Redesigning a minibinder for a Knr4/Smi1-like domain, one edit at a time

The target is a Knr4/Smi1-like domain-containing protein from an unclassified Chryseobacterium, and the chain shown may be one domain of it: MKKVIFINKGLNNEDIKAVKCVDDKYMLLSYFVGQFRFLDDIQEVIDDLENVKNGLQTWGDIIYPLGNNWDIGYGNGSLDVENNVAYFLTGNKYNKSFKIPIQEFIDIMKDWKVFMT
The starting binder is an 89-residue minibinder: MSEKVREEYEKLYEKLERFTRIRLRAFMTPEEVEENKEYYIVEYVLDIIVEVLEPILTEEDKEEIREEGRERMLEALDEVIEEIREHEQ

In silico complex, binder last:
């Protein structure tokens, strides 16, 4: 079962594409994926995750100098990647923490890139 | 500037530029991003500096660091970028 779906919210001839979680517990995943509105930004994230998966870079190398985590939505949560697992960590009481395998995360980002093409 | 320092600066600049670009693209056109991103890269560096020093800073210190730091960093950034481009020729 997919954790997010991609929707087109176009209004008045505008093509507005967004990411929606299928269950509220995956809200941080939808926020993270959906923040990338440009294909080059999406591809850079895919490349980062593949480099981490393949041992070519650490997550620390990816997010330097921002500290230990990639912030999601200014305090809603953060993303940490360790041991080929992506940890989505809540920063408030409205979101939930969860984890997904890094390959699933890569696949979601690739599907988002295709949808945004 | 030494080769080692130049390499580390370029790596840091690329990272700061990337994260700044991602943030600005949420509410600016591509042209506006390119026109404004150096200003916001400097603001990002100042945020980091203020955060690191926060335990010893008053609010007045924070404002002084941001005002003086912004001008000096924008000027220094332009000088370093120009030097790097000349070196690559």
């Amino acid at each position: 079962m997919k954790k997010v779906i991609f929707i087109n919210k176009g209004l008045n001839n505008e093509d507005i594409k967004a990411v929606k979680c299928v269950d509220d517990k995956y809200m941080l995943l939808s926020y993270f994926v959906g923040q990338f509105r440009f294909l080059d930004d999406i591809q850079e994230v895919i490349d980062d995750l593949e480099n981490v998966k393949n041992g070519l870079q650490t997550w620390g190398d990816i997010i330097y100098p921002l500290g230990n985590n990639w912030d999601i939505g200014y305090g809603n949560g953060s993303l940490d990647v360790e041991n080929n697992v992506a940890y989505f960590l809540t920063g408030n009481k409205y979101n939930k923490s969860f984890k997904i395998p890094i390959q699933e995360f890569i696949d979601i980002m690739k599907d988002w890139k295709v949808f945004m093409t | 500037m030494s080769e080692k320092v130049r390499e580390e600066y370029e790596k840091l600049y690329e990272k700061l530029e990337r994260f700044t670009r991602i943030r600005l693209r949420a509410f600016m056109t591509p042209e506006e991003v390119e026109e404004n991103k150096e200003y916001y890269i400097v603001e990002y560096v100042l945020d980091i500096i203020v955060e690191v020093l926060e335990p010893i800073l008053t609010e007045e210190d924070k404002e002084e660091i941001r005002e003086e730091g912004r001008e000096r960093m924008l000027e220094a950034l332009d000088e370093v970028i120009e030097e790097i481009r000349e070196h690559e020729q």

The binder lies against a surface of the target with two characters. One part is acidic, with Asp40, Asp41, Glu44 and Asp48 close together on helices. The other is greasy, with Phe36, Phe38, Ile62, Pro65, Leu66 and Trp70, and with Tyr64 and Tyr74 at its edges. The starting binder meets it mostly with helix 1. Its Arg18, Arg21 and Arg25 form salt bridges with the acidic group, while Leu12, Leu16, Phe19 and Ile22 cover greasy residues. Lys15 hydrogen-bonds to the target's backbone at Asp61 and Ile62, and Tyr44 on helix 2 adds a contact with Leu66.

Each variant below changes one or two binder residues in the best design so far, and replaces it only if it is predicted to bind more strongly. All of this is modelling: the structures and the binding outcomes are computed, and none has been measured.

The first variant is R23Q/R25A, both on helix 1. It is expected to be a weaker binder, so the starting design stays the best so far. Arg23 has no steady contact with the target, but Arg25 packs on the target's Phe38 and Asp41 and forms salt bridges with Asp40 and Asp41. Alanine has neither the charge nor the length to do this, which probably hurts. The model no longer places the binder with confidence, and the two edits can't be separated.

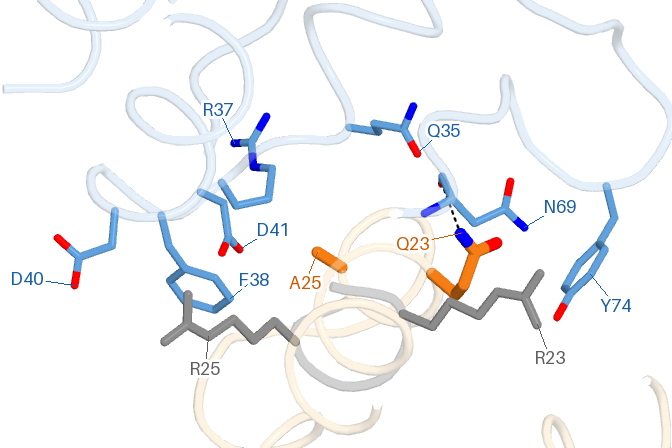
Close-up of R23Q/R25A, with the old side chains in gray, the new ones in orange and the target's residues, including Phe38, Asp40 and Asp41, in blue. These views use one predicted model apiece and draw its polar contacts as dashes; the text goes by what most predictions agree on, which may be fewer bonds.

Next comes R18N/R25K, which touches two of the arginines facing the acidic group. This variant too is expected to be a weaker binder, and it is set aside. Arg18 forms salt bridges with the target's Glu44 and Asp48, and asparagine has no charge to replace them. Lysine at 25 does keep the positive charge, yet the pair still leaves the model without a dependable pose. The lost charge at 18 is a likely contributor, though the pair doesn't prove it.

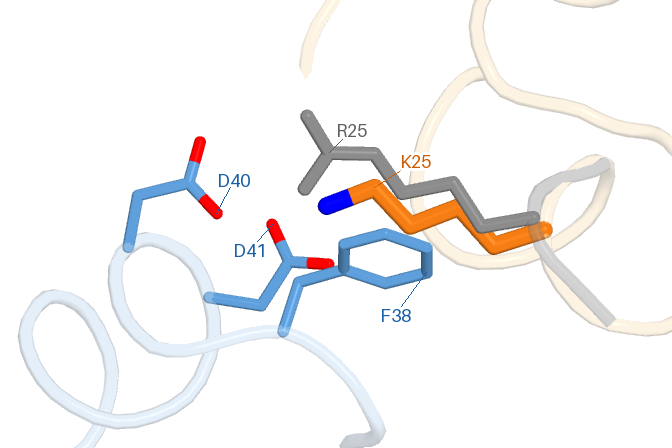
Close-up of R25K, laid onto the earlier design's pose, with the target's Phe38, Asp40 and Asp41.

R21L is a single edit in the middle of helix 1. It is expected to be a far stronger binder and becomes the best design so far. This is surprising from the contacts alone: Arg21 has salt bridges with the target's Asp41 and Glu44, and Leu21 touches nothing steadily. The binder shifts in its pose, however. Leu16 now also packs on the target's Leu66, Ile22 on Asp41 and Ala26 on Gln35, while Arg25 loses its salt bridge with Asp40 and Tyr44 its contact with Leu66. The benefit may come from this resettling rather than from Leu21 itself.

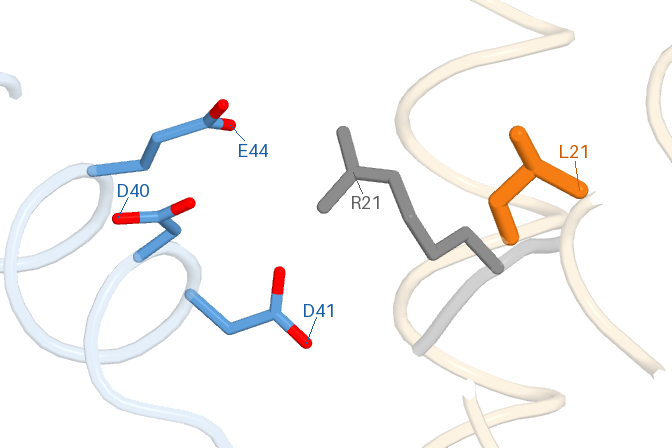
Close-up of R21L, with the target's Asp40, Asp41 and Glu44.

R25E/A26S follows, on two neighboring residues of helix 1. The prediction is a far weaker binder, and the edits are not kept. Arg25 packs on the target's Phe38 and pairs with Asp41; glutamate puts a negative charge beside that acidic residue, where repulsion is the likely result. Ala26 packs on the target's Gln35, and what serine does there can't be told apart from its neighbor's effect, because no confident pose remains to compare.

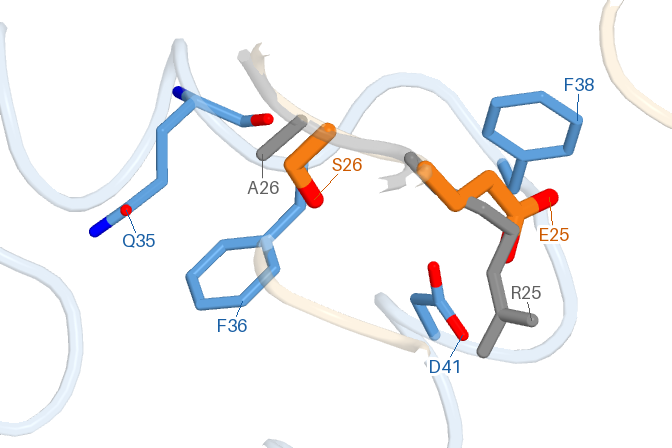
Close-up of R25E/A26S, laid onto the earlier design's pose, with the target's Gln35, Phe36, Phe38 and Asp41.

I22M/V52R changes one residue on helix 1 and one on helix 2. It is expected to be a stronger binder, and both edits are carried forward. Ile22 packs on the target's Phe36 and Asp41; Met22 keeps those and adds Glu44 and Trp70, as a longer, more flexible side chain plausibly can. Val52 only packs on the target's Pro65, whereas Arg52 also hydrogen-bonds to the backbone of Tyr64 and Pro65. Leu12 gains Tyr64, while Lys15 gives up its contacts at Ile62 and Tyr64 and packs on Pro65. The two edits share the credit.

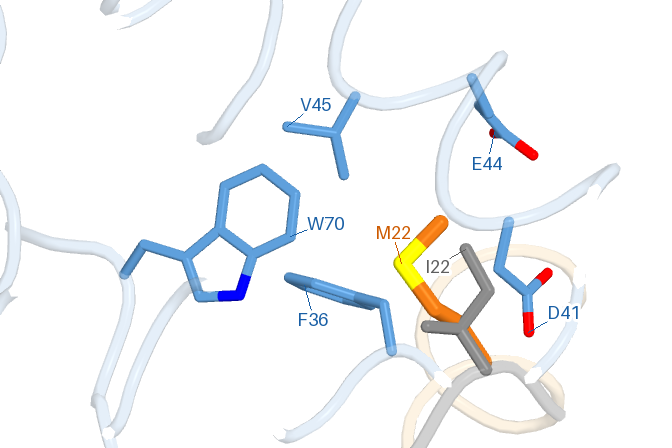
Close-up of I22M, with the target's Phe36, Asp41, Glu44, Val45 and Trp70.

R18K/E83F pairs a helix 1 residue with one on helix 3. The variant is expected to be a weaker binder, so the best design so far is unchanged. Lys18 keeps both the packing and the salt bridge that Arg18 has with the target's Glu44, and Phe83 packs on Phe38, which Glu83 only grazes. Nearby, though, His87 loses its packing and its hydrogen bond to the backbone at the target's Arg37, while Glu88 gains a salt bridge with that residue. The loss around His87 may be part of the cost.

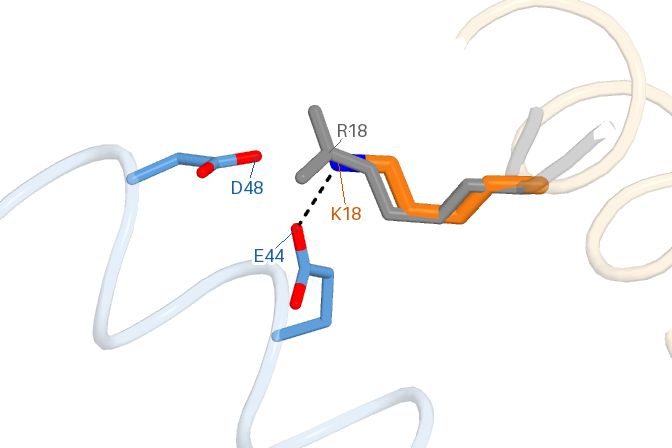
Close-up of R18K, with the target's Glu44 and Asp48.

I84Y stands alone, on helix 3. It is expected to be a far weaker binder and goes no further. Ile84 makes only a slight contact with the target's Phe38, so little seems to be at stake, yet with tyrosine the model loses its confident placement. The larger, more polar side chain may simply not be tolerated here.

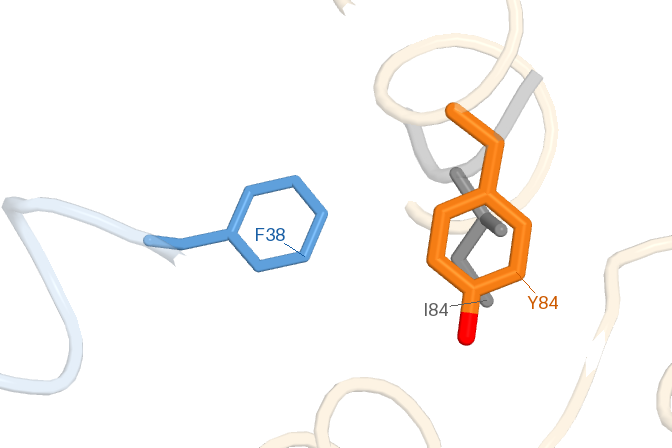
Close-up of I84Y, with the target's Phe38.

F19I/R25D changes a greasy anchor and a charged one on helix 1. A far weaker binder is expected, and the design reverts. Phe19 packs on the target's Ile62, Leu66 and Trp70; isoleucine is smaller and has no ring. Aspartate at 25 swaps a positive charge for a negative one next to the target's Asp41. Either change could plausibly do harm, and with no reliable pose the two can't be weighed separately.

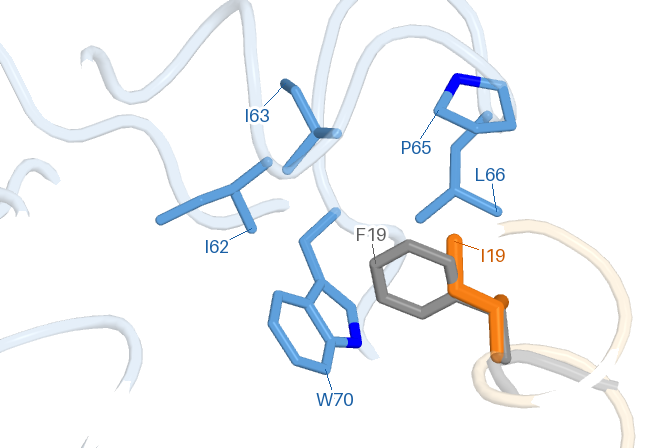
Close-up of F19I, laid onto the earlier design's pose, with the target's Ile62, Ile63, Pro65, Leu66 and Trp70.

F19M/M22Y edits two residues of helix 1 that both reach the target's Trp70. This pair is also expected to be a far weaker binder, and neither edit is retained. Methionine at 19 is greasy but not aromatic, and tyrosine at 22 replaces a flexible side chain with a rigid ring where Met22 spans the target's Phe36, Asp41, Glu44 and Trp70. The model finds no trustworthy pose, perhaps because both shapes fit poorly.

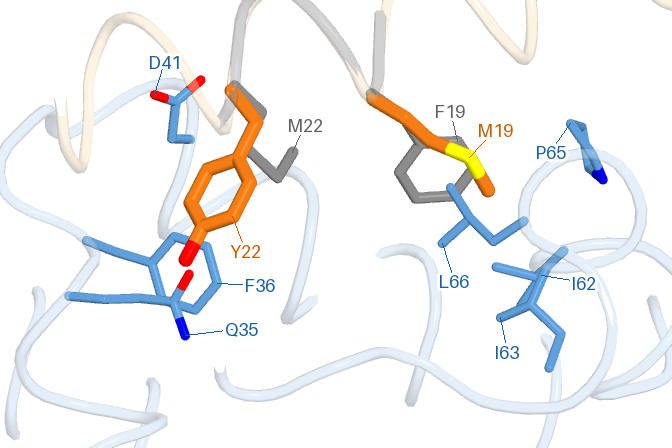
Close-up of F19M/M22Y, laid onto the earlier design's pose, with target residues including Phe36, Asp41, Ile62, Pro65 and Leu66.

L16F/A26V enlarges two side chains on helix 1. The prediction is again a far weaker binder, and the best design so far stands. Leu16 packs on the target's Pro65 and Ala26 on its Gln35. Both new residues are greasy, so polarity is not the issue; extra bulk in a close-fitting helix is the likelier one. Which residue matters more is unknown, since the pose is not confident.

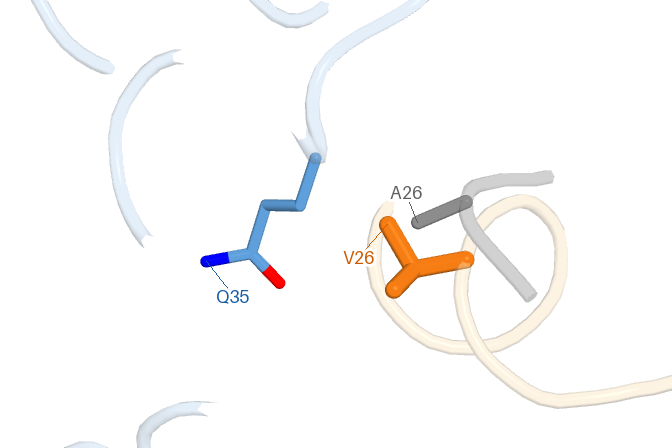
Close-up of A26V, with the target's Gln35.

K11N/E83N places asparagine on helix 1 and on helix 3. It is expected to be a stronger binder and becomes the best design so far. Position 11 has no steady contact with the target before or after, and position 83 only brushes Phe38 in both cases. Elsewhere, Arg18 gains a salt bridge with the target's Asp48 and Lys15 loses its hydrogen bond to the backbone of Asp61. These small exchanges don't clearly explain the gain, and the edits can't be credited separately.

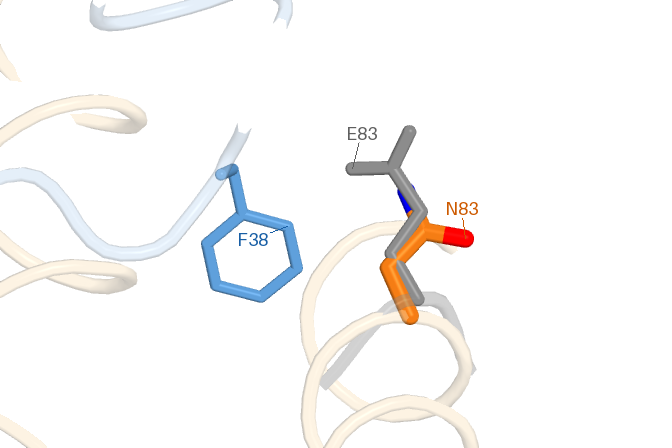
Close-up of E83N, with the target's Phe38.

L21R puts arginine back at position 21, now among different neighbors. It is expected to be a far weaker binder, so Leu21 stays. Arg21 does recover its salt bridges with the target's Asp41 and Glu44, and Arg25 regains Asp40. But the pose shifts: Phe19 loses Ile62 and Pro65, and Ala26 loses Gln35. The extra salt bridges apparently don't make up for the poorer greasy packing.

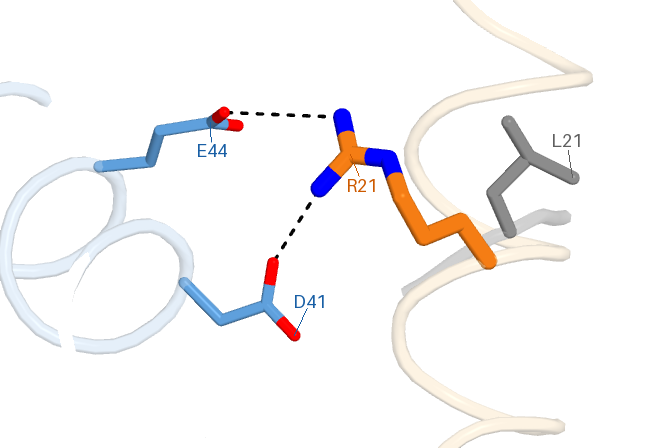
Close-up of L21R, with the target's Asp41 and Glu44.

F27M/I84M brings methionine to the end of the helix 1 contact surface and to helix 3. The variant is expected to be a weaker binder and is dropped. Phe27 packs on the target's Gln35 and Tyr74, while Met27 holds only Tyr74. Met84 grazes Phe38 just as Ile84 does, and His87 loses its packing on Arg37. The loss of an aromatic ring at 27 is a reasonable suspect, but not an isolated one.

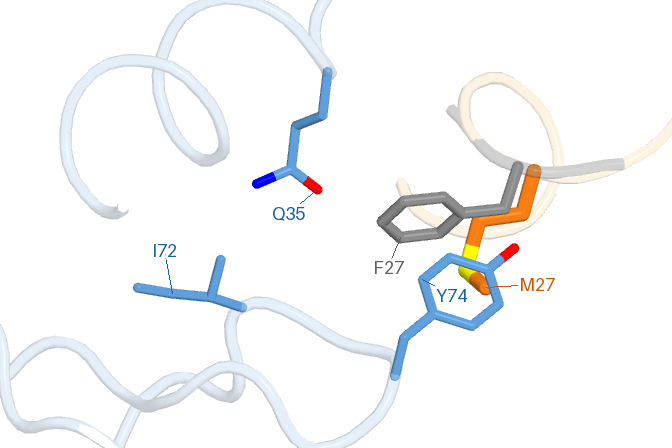
Close-up of F27M, with the target's Gln35, Ile72 and Tyr74.

L12I/H87W makes one subtle edit on helix 1 and one larger one on helix 3. It is expected to be a far weaker binder, and the earlier residues remain. Ile12 still packs on the target's Tyr64. Trp87 keeps the packing on Arg37 and Phe38 and the hydrogen bond to Arg37's backbone, and Phe19 even gains Ile63. Nothing in the contacts explains so large a drop.

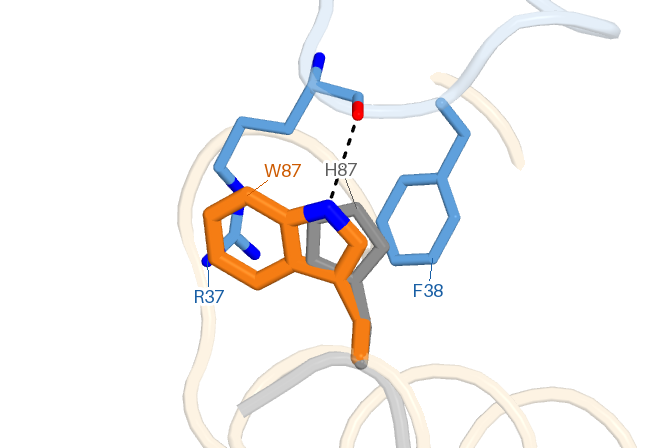
Close-up of H87W, with the target's Arg37 and Phe38.

R25Y/N83L tries an aromatic residue at 25 and a greasy one at 83. A far weaker binder is predicted, and the best design so far is kept. Tyrosine could in principle pack on the target's Phe38, but it has no positive charge for Asp41, which probably counts against it. Asn83 touches Phe38 only lightly, and leucine's share in the loss of a confident pose is unclear.

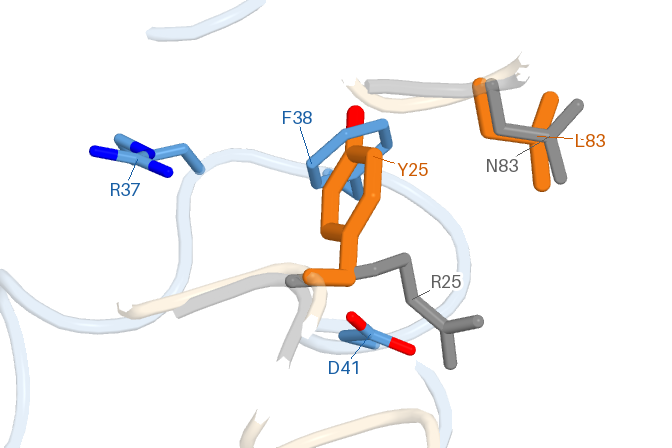
Close-up of R25Y/N83L, laid onto the earlier design's pose, with the target's Arg37, Phe38 and Asp41.

F19L tests position 19 by itself. It is expected to be a weaker binder, so Phe19 stays. Leu19 still packs on the target's Pro65, Leu66 and Trp70 but loses Ile62. Because nothing else is edited, the cost belongs to this residue: a smaller side chain without a ring likely fills the greasy surface less well.

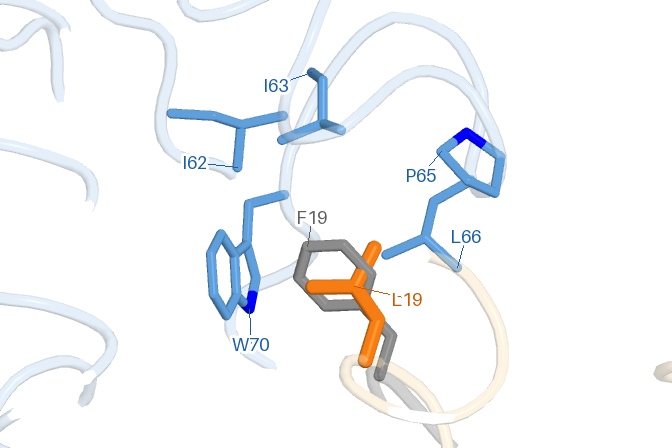
Close-up of F19L, with the target's Ile62, Ile63, Pro65, Leu66 and Trp70.

F27Y/R52E adds a hydroxyl at 27 and reverses the charge at 52. It is expected to be a far weaker binder and is not adopted. Tyr27 hydrogen-bonds to the target's Gln35 and to the backbone of Gly73, but no longer packs on Tyr74. Glu52 bonds to Tyr64 itself instead of its backbone and loses Pro65. Leu12 also lets go of Tyr64, and Lys15 and Phe19 of Pro65. The new polar contacts probably don't repay this lost packing.

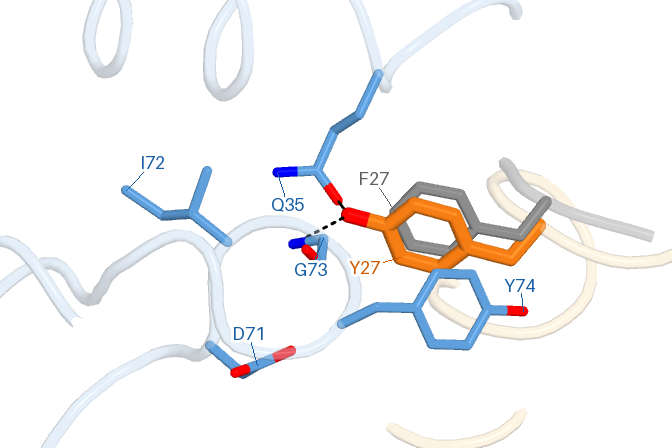
Close-up of F27Y, with the target's Gln35, Asp71, Ile72, Gly73 and Tyr74.

E17K/L21R brings arginine to position 21 once more, this time with lysine one helical turn earlier. It is expected to be a stronger binder and becomes the best design so far. Arg21 again forms salt bridges with the target's Asp41 and Glu44, and Arg25 gains Asp40 while losing its packing on Asp41. L21R alone, on the same design, is predicted to do much worse, so Lys17 makes the difference when Arg21 is present. Lys17 has no steady contact with the target; replacing a negative charge with a positive one near an acidic surface may help at a distance.

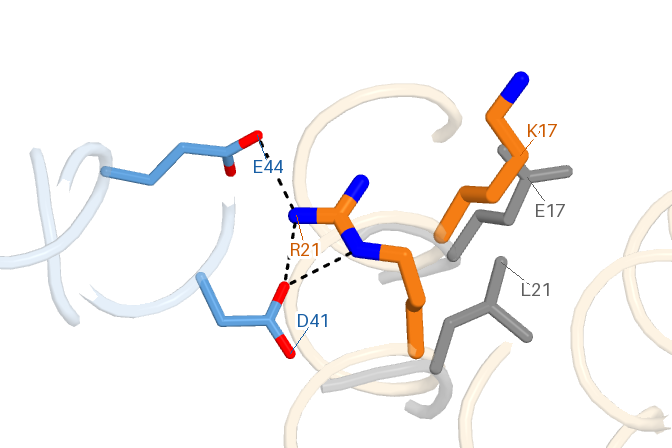
Close-up of E17K/L21R, with the target's Asp41 and Glu44.

That variant is the overall best, and it is expected to be a far stronger binder than the start. It differs from the start by K11N, E17K, I22M, V52R and E83N, with position 21 back to arginine: MSEKVREEYENLYEKLKRFTRMRLRAFMTPEEVEENKEYYIVEYVLDIIVERLEPILTEEDKEEIREEGRERMLEALDEVIENIREHEQ

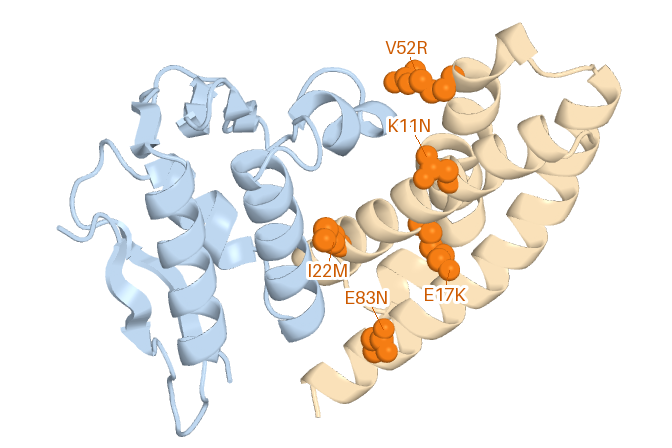
The whole final complex, with the target in pale blue, the binder in pale orange and the side chains that differ from the start as orange spheres.

What does this target want from a binder? The predictions favor a helix with a positive face and a greasy face. Arginines at 18, 21 and 25 meet the target's Asp40, Asp41, Glu44 and Asp48. At 25, alanine, lysine, glutamate, aspartate and tyrosine all appear in weaker variants, though always beside a second edit. Position 21 depends on its surroundings: leucine is favored over arginine while Glu17 is present, and arginine does well once Lys17 is there.

On the greasy side, Phe19 is the best-supported anchor, since leucine alone is predicted to cost binding and isoleucine and methionine fare no better in pairs. Leu12, Leu16, Ala26 and Phe27 also look worth keeping, but their replacements were tested only in pairs. Met22 suits the ground between the acidic residues and Trp70, and Arg52 reaches the backbone at Tyr64; both arrived together. On helix 3, Ile84 should not become tyrosine, and His87 is best left alone for now.

The predictions advise against negative charge facing the acidic group, added bulk where helix 1 sits close, and trading greasy packing for new polar contacts. They also show that counting contacts isn't enough: a variant can keep nearly all of them and still be expected to bind far less well.